Engineer: The target is the UPF0178 protein UF64_08985 from Thalassospira: MNENTQNSRPRLLVDADACPVKAECERVAERHRIEMILVSNGGIRPSRNPLIKIVIVPPEPDAADDWIAENAKARDVIVTNDIPLASRGIEIGARVLKANGQEFTEANIGNALAGREIAAHMREVTGEQGRNASFTQKDRSKFSSALEVMVQAVLRG

The starting minibinder is: SRREERRRAYEEFRRNFPELARRLEGASRRELYFGIFLYRLVMRRYGGEPSEEARRELERLIDILLQ

Co-folded model of the target and the binder:
């Protein structure tokens, strides 16, 4: 039995403090008239766009990811580079897109998380390299295209 | 909650692979949480069985995590 049969309209769920592609997400959300939830520890200004909702969480590590994991629904799209959150999103039945445009799936989490993905994740969360230091315009274009396709698919149902 | 799920998974991890779980006792919170996630991932891959194969795979992943 799958509790993900909710017929609510899909949303984009984003950790505002970790996401390099917020502008891209906003454009897709506006185009499709879907809600975007930005989860933040408080350093973000409210948007004039009524589709964009801000959720404030404590400034503790993992608080944004915990909120997303507790509140995501099967028709939501989660935008994250965080592997444990991606895994939880997939368990819920949501779709999960990485900032570089790659979709997380059960197969690639279970089989493709070789040592380099673990090492890359740990470098990202410790700040040894800037979180967006290697993020390019090509990455943004790939992400935008992938998100557009994914949102269209989720809306078709 | 996700906190409770993590706590239960860590208790299970300690019961099934006590030597590997002890390696996380001095780790940072981020390393600990990822180690617990790796435990859950490995257990799913091996059908929930704490086999020697599962232990070896988890050990390899923890070696990488703590390097």
């Amino acid at each position: 039995m799958n509790e993900n049969t909710q017929n609510s309209r899909p949303r984009l769920l984003v950790d505002a403090d970790a996401c390099p592609v917020k502008a891209e997400c906003e454009r897709v959300a506006e185009r499709h008239r879907i809600e975007m939830i930005l989860v933040s520890n408080g350093g973000i200004r409210p948007s004039r766009n009524p589709l964009i909702k801000i959720v404030i969480v404590p400034p503790e590590p993992d608080a944004a990811d915990d909120w997303i994991a507790e509140n995501a629904k099967a028709r939501d799209v989660i935008v994250t580079n965080d592997i444990p959150l991606a895994s939880r999103g997939i368990e819920i039945g949501a779709r999960v897109l990485k900032a570089n445009g790659q979709e997380f799936t059960e197969a690639n989490i279970g089989n493709a998380l070789a040592g380099r993905e673990i090492a890359a994740h740990m470098r990202e969360v410790t700040g040894e390299q800037g979180r967006n230091a290697s993020f390019t315009q090509k990455d943004r274009s790939k992400f935008s295209s992938a998100l557009e396709v994914m949102v269209q698919a989720v809306l078709r149902g | 909650s996700r906190r409770e799920e993590r706590r239960r998974a860590y208790e299970e991890f300690r019961r099934n692979f006590p030597e590997l779980a002890r390696r996380l006792e001095g780790a940072s919170r981020r390393e600990l949480y990822f180690g617990i996630f790796l435990y859950r991932l490995v257990m799913r891959r091996y059908g929930g069985e704490p086999s020697e194969e599962a232990r070896r795979e988890l050990e390899r992943l923890i070696d990488i995590l703590l390097q």

Analyst: All structures and mutation effects here are computed predictions, not measurements.

Engineer: What does L41F do in the binder's third helix?

Analyst: It is predicted to be beneficial and becomes the current lead. Leucine rests against target L113, while phenylalanine also reaches G110. The ring probably fills space left by glycine's missing side chain.

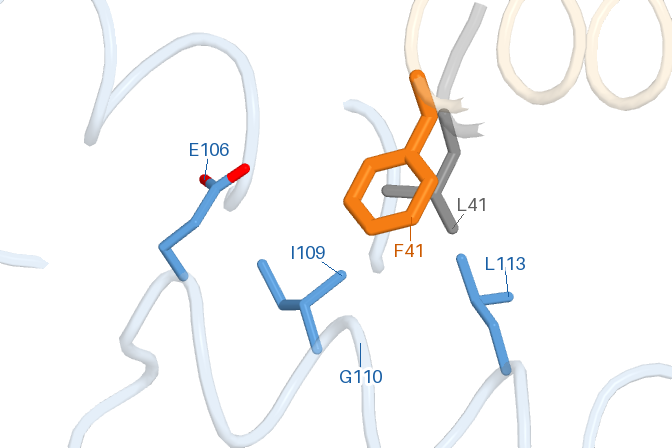
L41F near target G110 and L113, with the old side chain gray, the new one orange and target residues blue. Throughout, dashed lines are the polar contacts of just the one model drawn; the discussion ignores those that don't recur across predictions.

Engineer: And the same substitution in helix 4, L65F?

Analyst: Predicted affinity decreases, so L65 stays. Leucine touches target I118 and M122, but phenylalanine keeps only M122, suggesting that the branched shape fits better here.

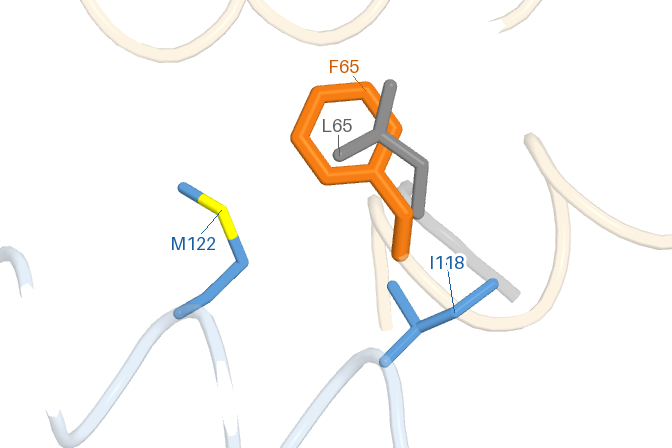
L65F beside target I118 and M122.

Engineer: How about R2K in helix 1 with F34W in helix 3?

Analyst: This candidate is predicted to bind better, and both mutations carry forward. Tryptophan keeps target P84 and M122, trading L113, I118 and H121 for I83 and V125. Lysine loses target D66 and remains near the positively charged R88. The larger ring may suit its mostly nonpolar patch, but neither mutation can be credited alone.

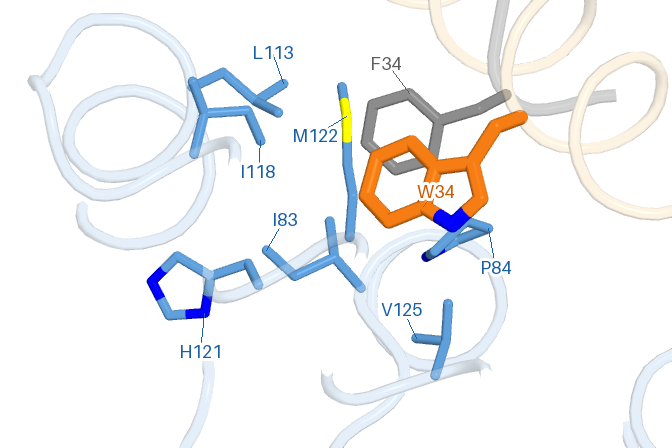
F34W among target I83, P84, M122 and V125.

Engineer: What about K2Y, plus R60L and I64N in helix 4?

Analyst: Predicted affinity increases, making this the current lead. Tyrosine retains the contacts with target A69 and E70 and lies against R88, plausibly replacing charge repulsion with packing. Binder position 60 gives up a hydrogen bond to the target's L113 backbone, and N64 keeps target I118 but loses A119. Binder W34 also picks up target L113 and H121. The individual contributions remain unresolved.

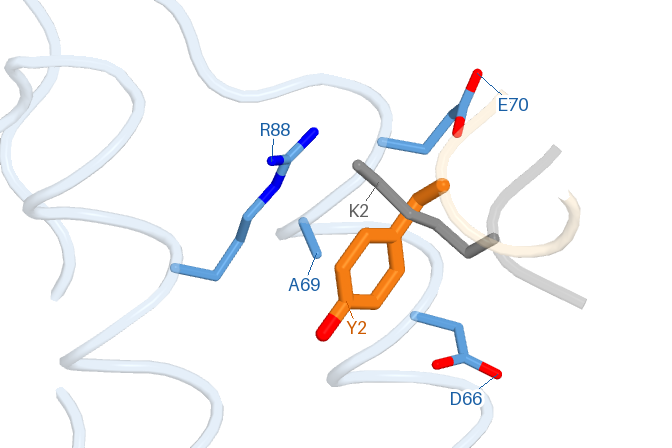
K2Y beside target D66, A69, E70 and R88.

Engineer: How do R3I in helix 1 and F37V in helix 3 fare?

Analyst: The pair is predicted to be deleterious and is dropped. Position 3 only grazes the target either way. Binder F37 spans target I83, P84, S87 and L113, whereas valine reaches just P84, so lost packing is the likelier cause.

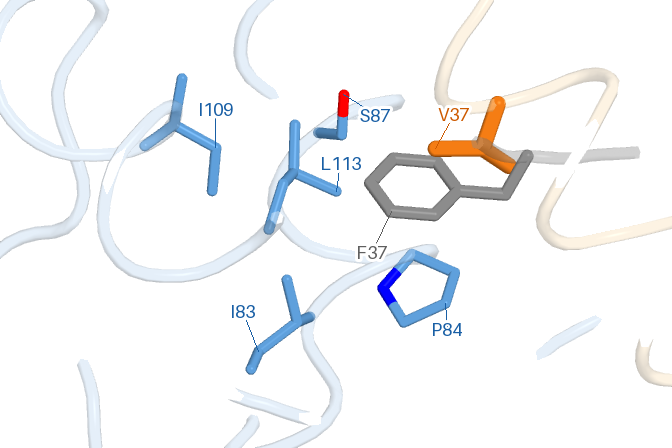
F37V facing target I83, P84, S87 and L113.

Engineer: What happens with R40Y and F41K in helix 3, together with N64F?

Analyst: Predicted affinity decreases sharply, and the current lead stands. Binder position 40 exchanges its salt bridge to target E91 for a hydrogen bond and packing. K41 hydrogen-bonds to target S87 but loses G110, and F64 shifts from target I118 to G115 and R116. Placing lysine's charge beside the nonpolar target L113 may be costly, though any of these mutations could contribute.

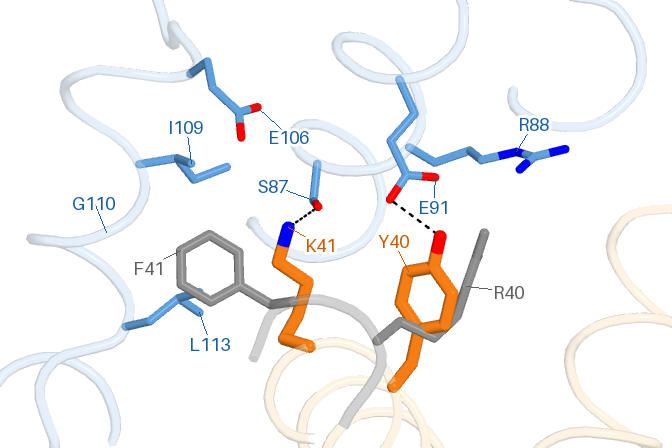
F41K and R40Y near target S87, E91, G110 and L113.

Engineer: And N64D with Q67K, at the binder's tail?

Analyst: Together they are predicted to be beneficial, and both join the current lead. Asparagine simply lies against target I118. Aspartate keeps that contact, adds R116 and hydrogen-bonds to the backbone of E117 and I118; a carboxylate is a good acceptor for backbone NH groups. K67 bonds to the target's R116 backbone, where glutamine has no stable contact. Either could explain the gain.

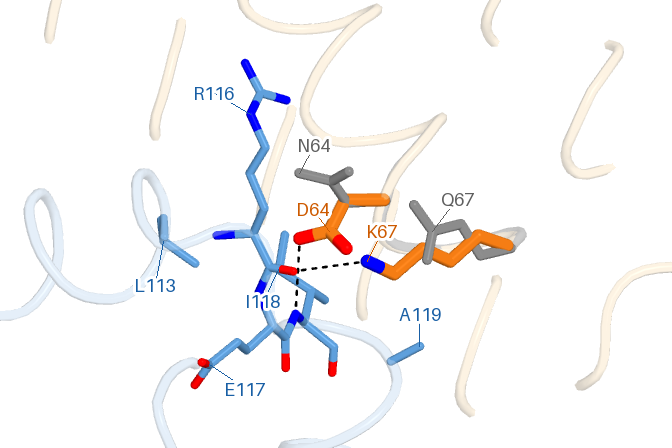
N64D and Q67K alongside target R116, E117 and I118.

Engineer: What comes of combining F37W, R40V and L60I?

Analyst: That candidate is predicted to bind much worse and is set aside. In the current lead, F37 covers the patch around target P84, R40 pairs with target E91, and L60 touches target R116. The mutant cannot be placed reliably on the target, so its contacts offer no explanation.

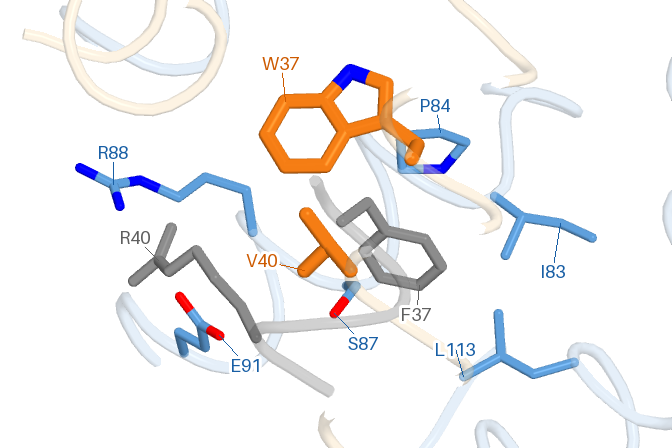
F37W and R40V with target P84, S87, E91 and L113.

Engineer: What does W34A do alone?

Analyst: It is predicted to be strongly deleterious, so W34 stays. Tryptophan contacts target I83, P84, L113, I118, H121 and M122, while the alanine variant has no dependable modelled arrangement. A methyl group probably leaves too much of this patch unfilled.

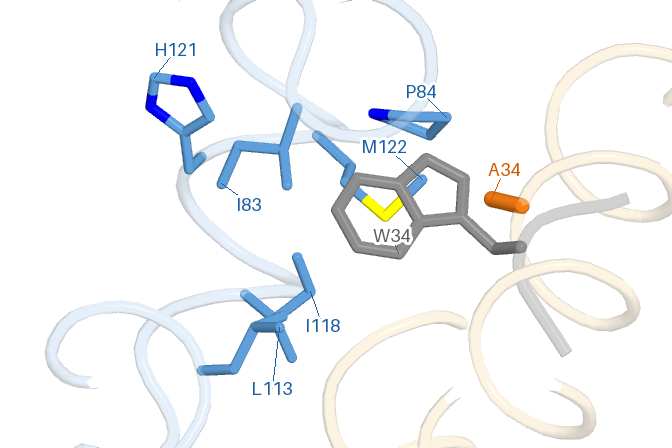
W34A amid target I83, P84, L113, I118, H121 and M122.

Engineer: And R30Q, earlier in helix 3?

Analyst: It is predicted to be neutral and is not adopted. Arginine lies along target P61, M122 and T126, and glutamine retains only M122. The other contacts apparently add little.

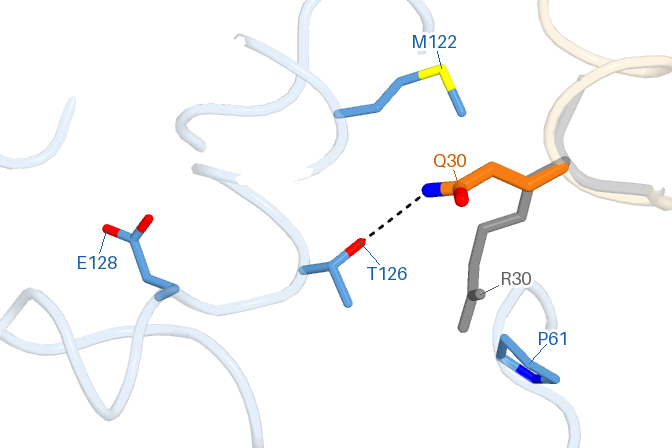
R30Q near target P61, M122 and T126.

Engineer: How about R29T with W34L, on that same helix?

Analyst: Predicted affinity is about unchanged, and the current lead stays. Position 29 skims the target with either side chain. Leucine keeps target P84 and M122, while binder R30 gains salt bridges to target D65 and D82 and binder R40 loses its bridge to E91. A medium-sized hydrophobic residue may be enough at 34, perhaps helped by the new bridges.

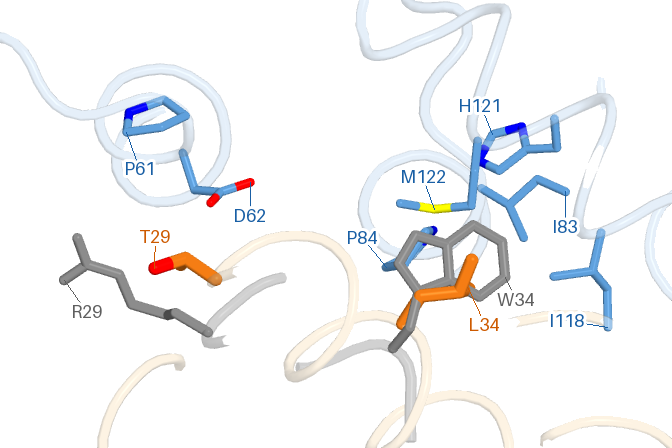
W34L and R29T with target D62, P84 and M122.

Engineer: What about R30S and K67E?

Analyst: The prediction is neutral, and neither is kept. Serine only brushes the target, and glutamate loses the bond to the target's R116 backbone. That tolerance suggests D64 matters more than K67 in their earlier joint gain.

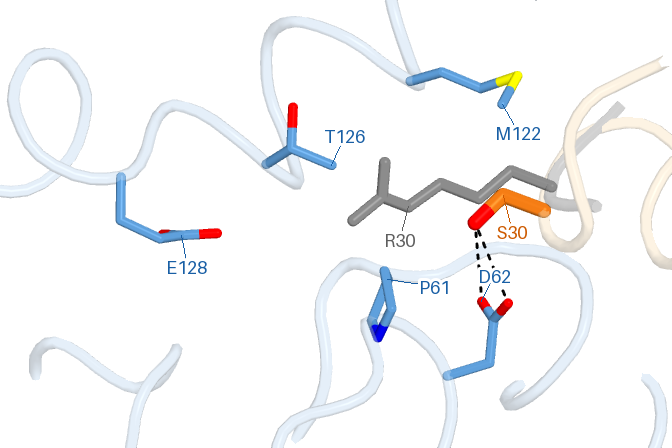
R30S near target P61, D62, M122 and T126.

Engineer: How does the helix 3 pair R29Y and R44I do?

Analyst: Predicted affinity decreases greatly, so both are discarded. Tyrosine gains packing against target P61, but isoleucine loses R44's hydrogen bond to target S87 and its salt bridge to E106. Losing those polar links seems the likelier cause, although neither mutation appears alone.

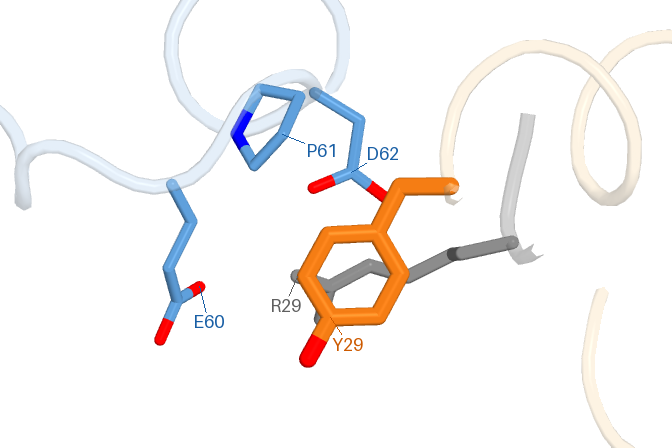
R29Y beside target E60, P61 and D62.

Engineer: And the reversion F41L with D64A?

Analyst: This candidate is predicted to bind far worse, so F41 and D64 remain. Leucine loses target G110. Alanine touches only target G115, giving up the backbone hydrogen bonds. Binder R40 and R44 also lose their links to target E91 and S87, so the cost may be spread across the interface.

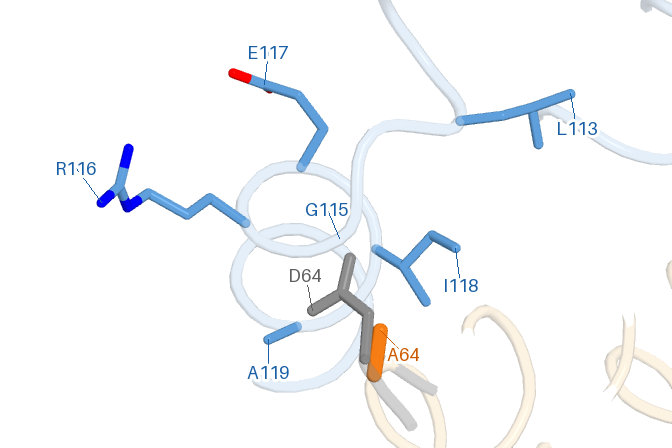
D64A by target G115, R116, E117 and I118.

Engineer: What about W34M with D64W?

Analyst: Predicted affinity holds roughly level, leaving the current lead in place. Methionine keeps target P84, H121 and M122. W64 loses the backbone bonds but lies against target G115 and R116. Its broad ring may compensate, as may new salt bridges from binder R30, so aspartate does not appear indispensable.

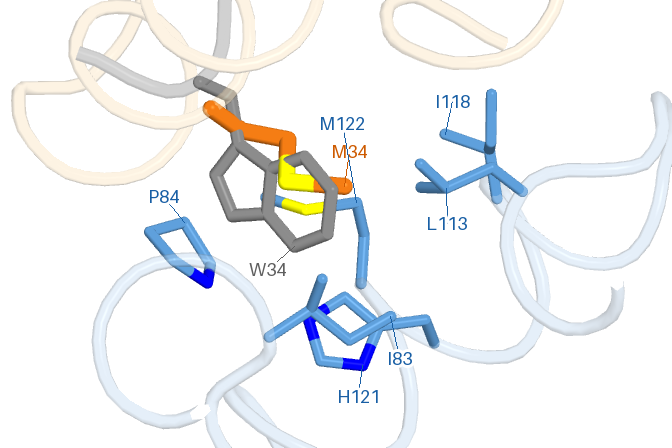
W34M among target P84, H121 and M122.

Engineer: And R6K in helix 1 with F37V?

Analyst: The combination is predicted to be deleterious and is not retained. Lysine preserves the salt bridge to target D66, while valine again reaches only P84. Both candidates containing F37V decline, which points to the missing ring without isolating it.

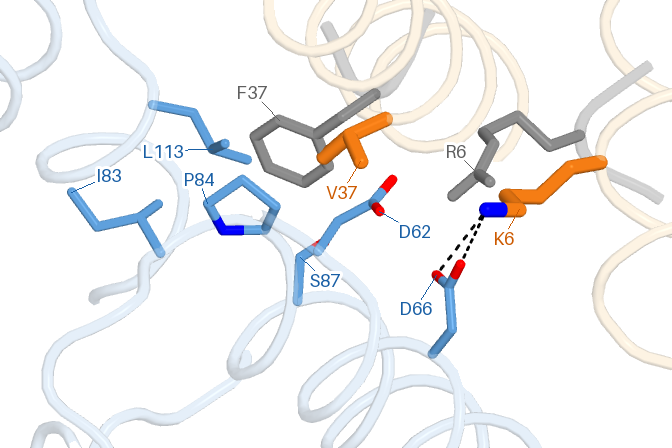
F37V and R6K with target D66, I83, P84, S87 and L113.

Engineer: Which design is best overall?

Analyst: The one carrying R2Y, F34W, L41F, R60L, I64D and Q67K. It is predicted to bind far better than the start, with a confidently modelled interface: SYREERRRAYEEFRRNFPELARRLEGASRRELYWGIFLYRFVMRRYGGEPSEEARRELELLIDDLLK

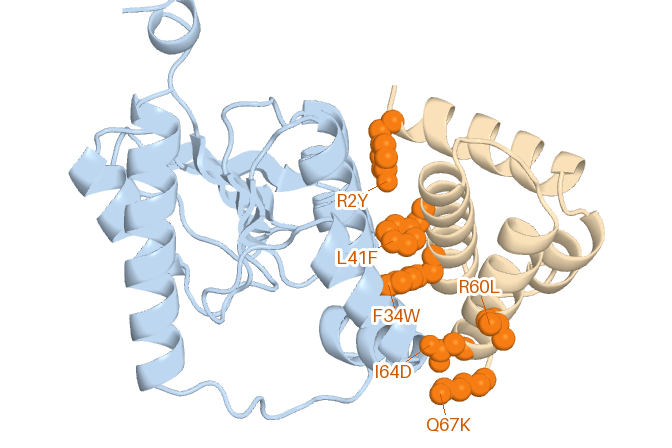
The final complex, with the target pale blue, the binder pale orange and side chains that differ from the start as orange spheres.

Engineer: What does this target want from a binder?

Analyst: The predictions favor a hydrophobic face on helix 3, with phenylalanine at 41 over target G110 and L113, phenylalanine at 37 across I83 and P84, and a substantial nonpolar residue at 34 reaching M122. Tryptophan serves there, with leucine and methionine tolerated in combinations. On helix 4, they favor leucine at 65 and aspartate at 64 against the target backbone, though tryptophan may substitute at 64.

Around that core, on evidence from combined mutations, they favor tyrosine at 2 beside target R88 and arginines at 40 and 44 facing target E91 and E106. Binder positions 30 and 67 look permissive. The predictions argue against alanine at 34 and phenylalanine at 65 and, less directly, against valine at 37, lysine at 41, isoleucine at 44 and alanine at 64.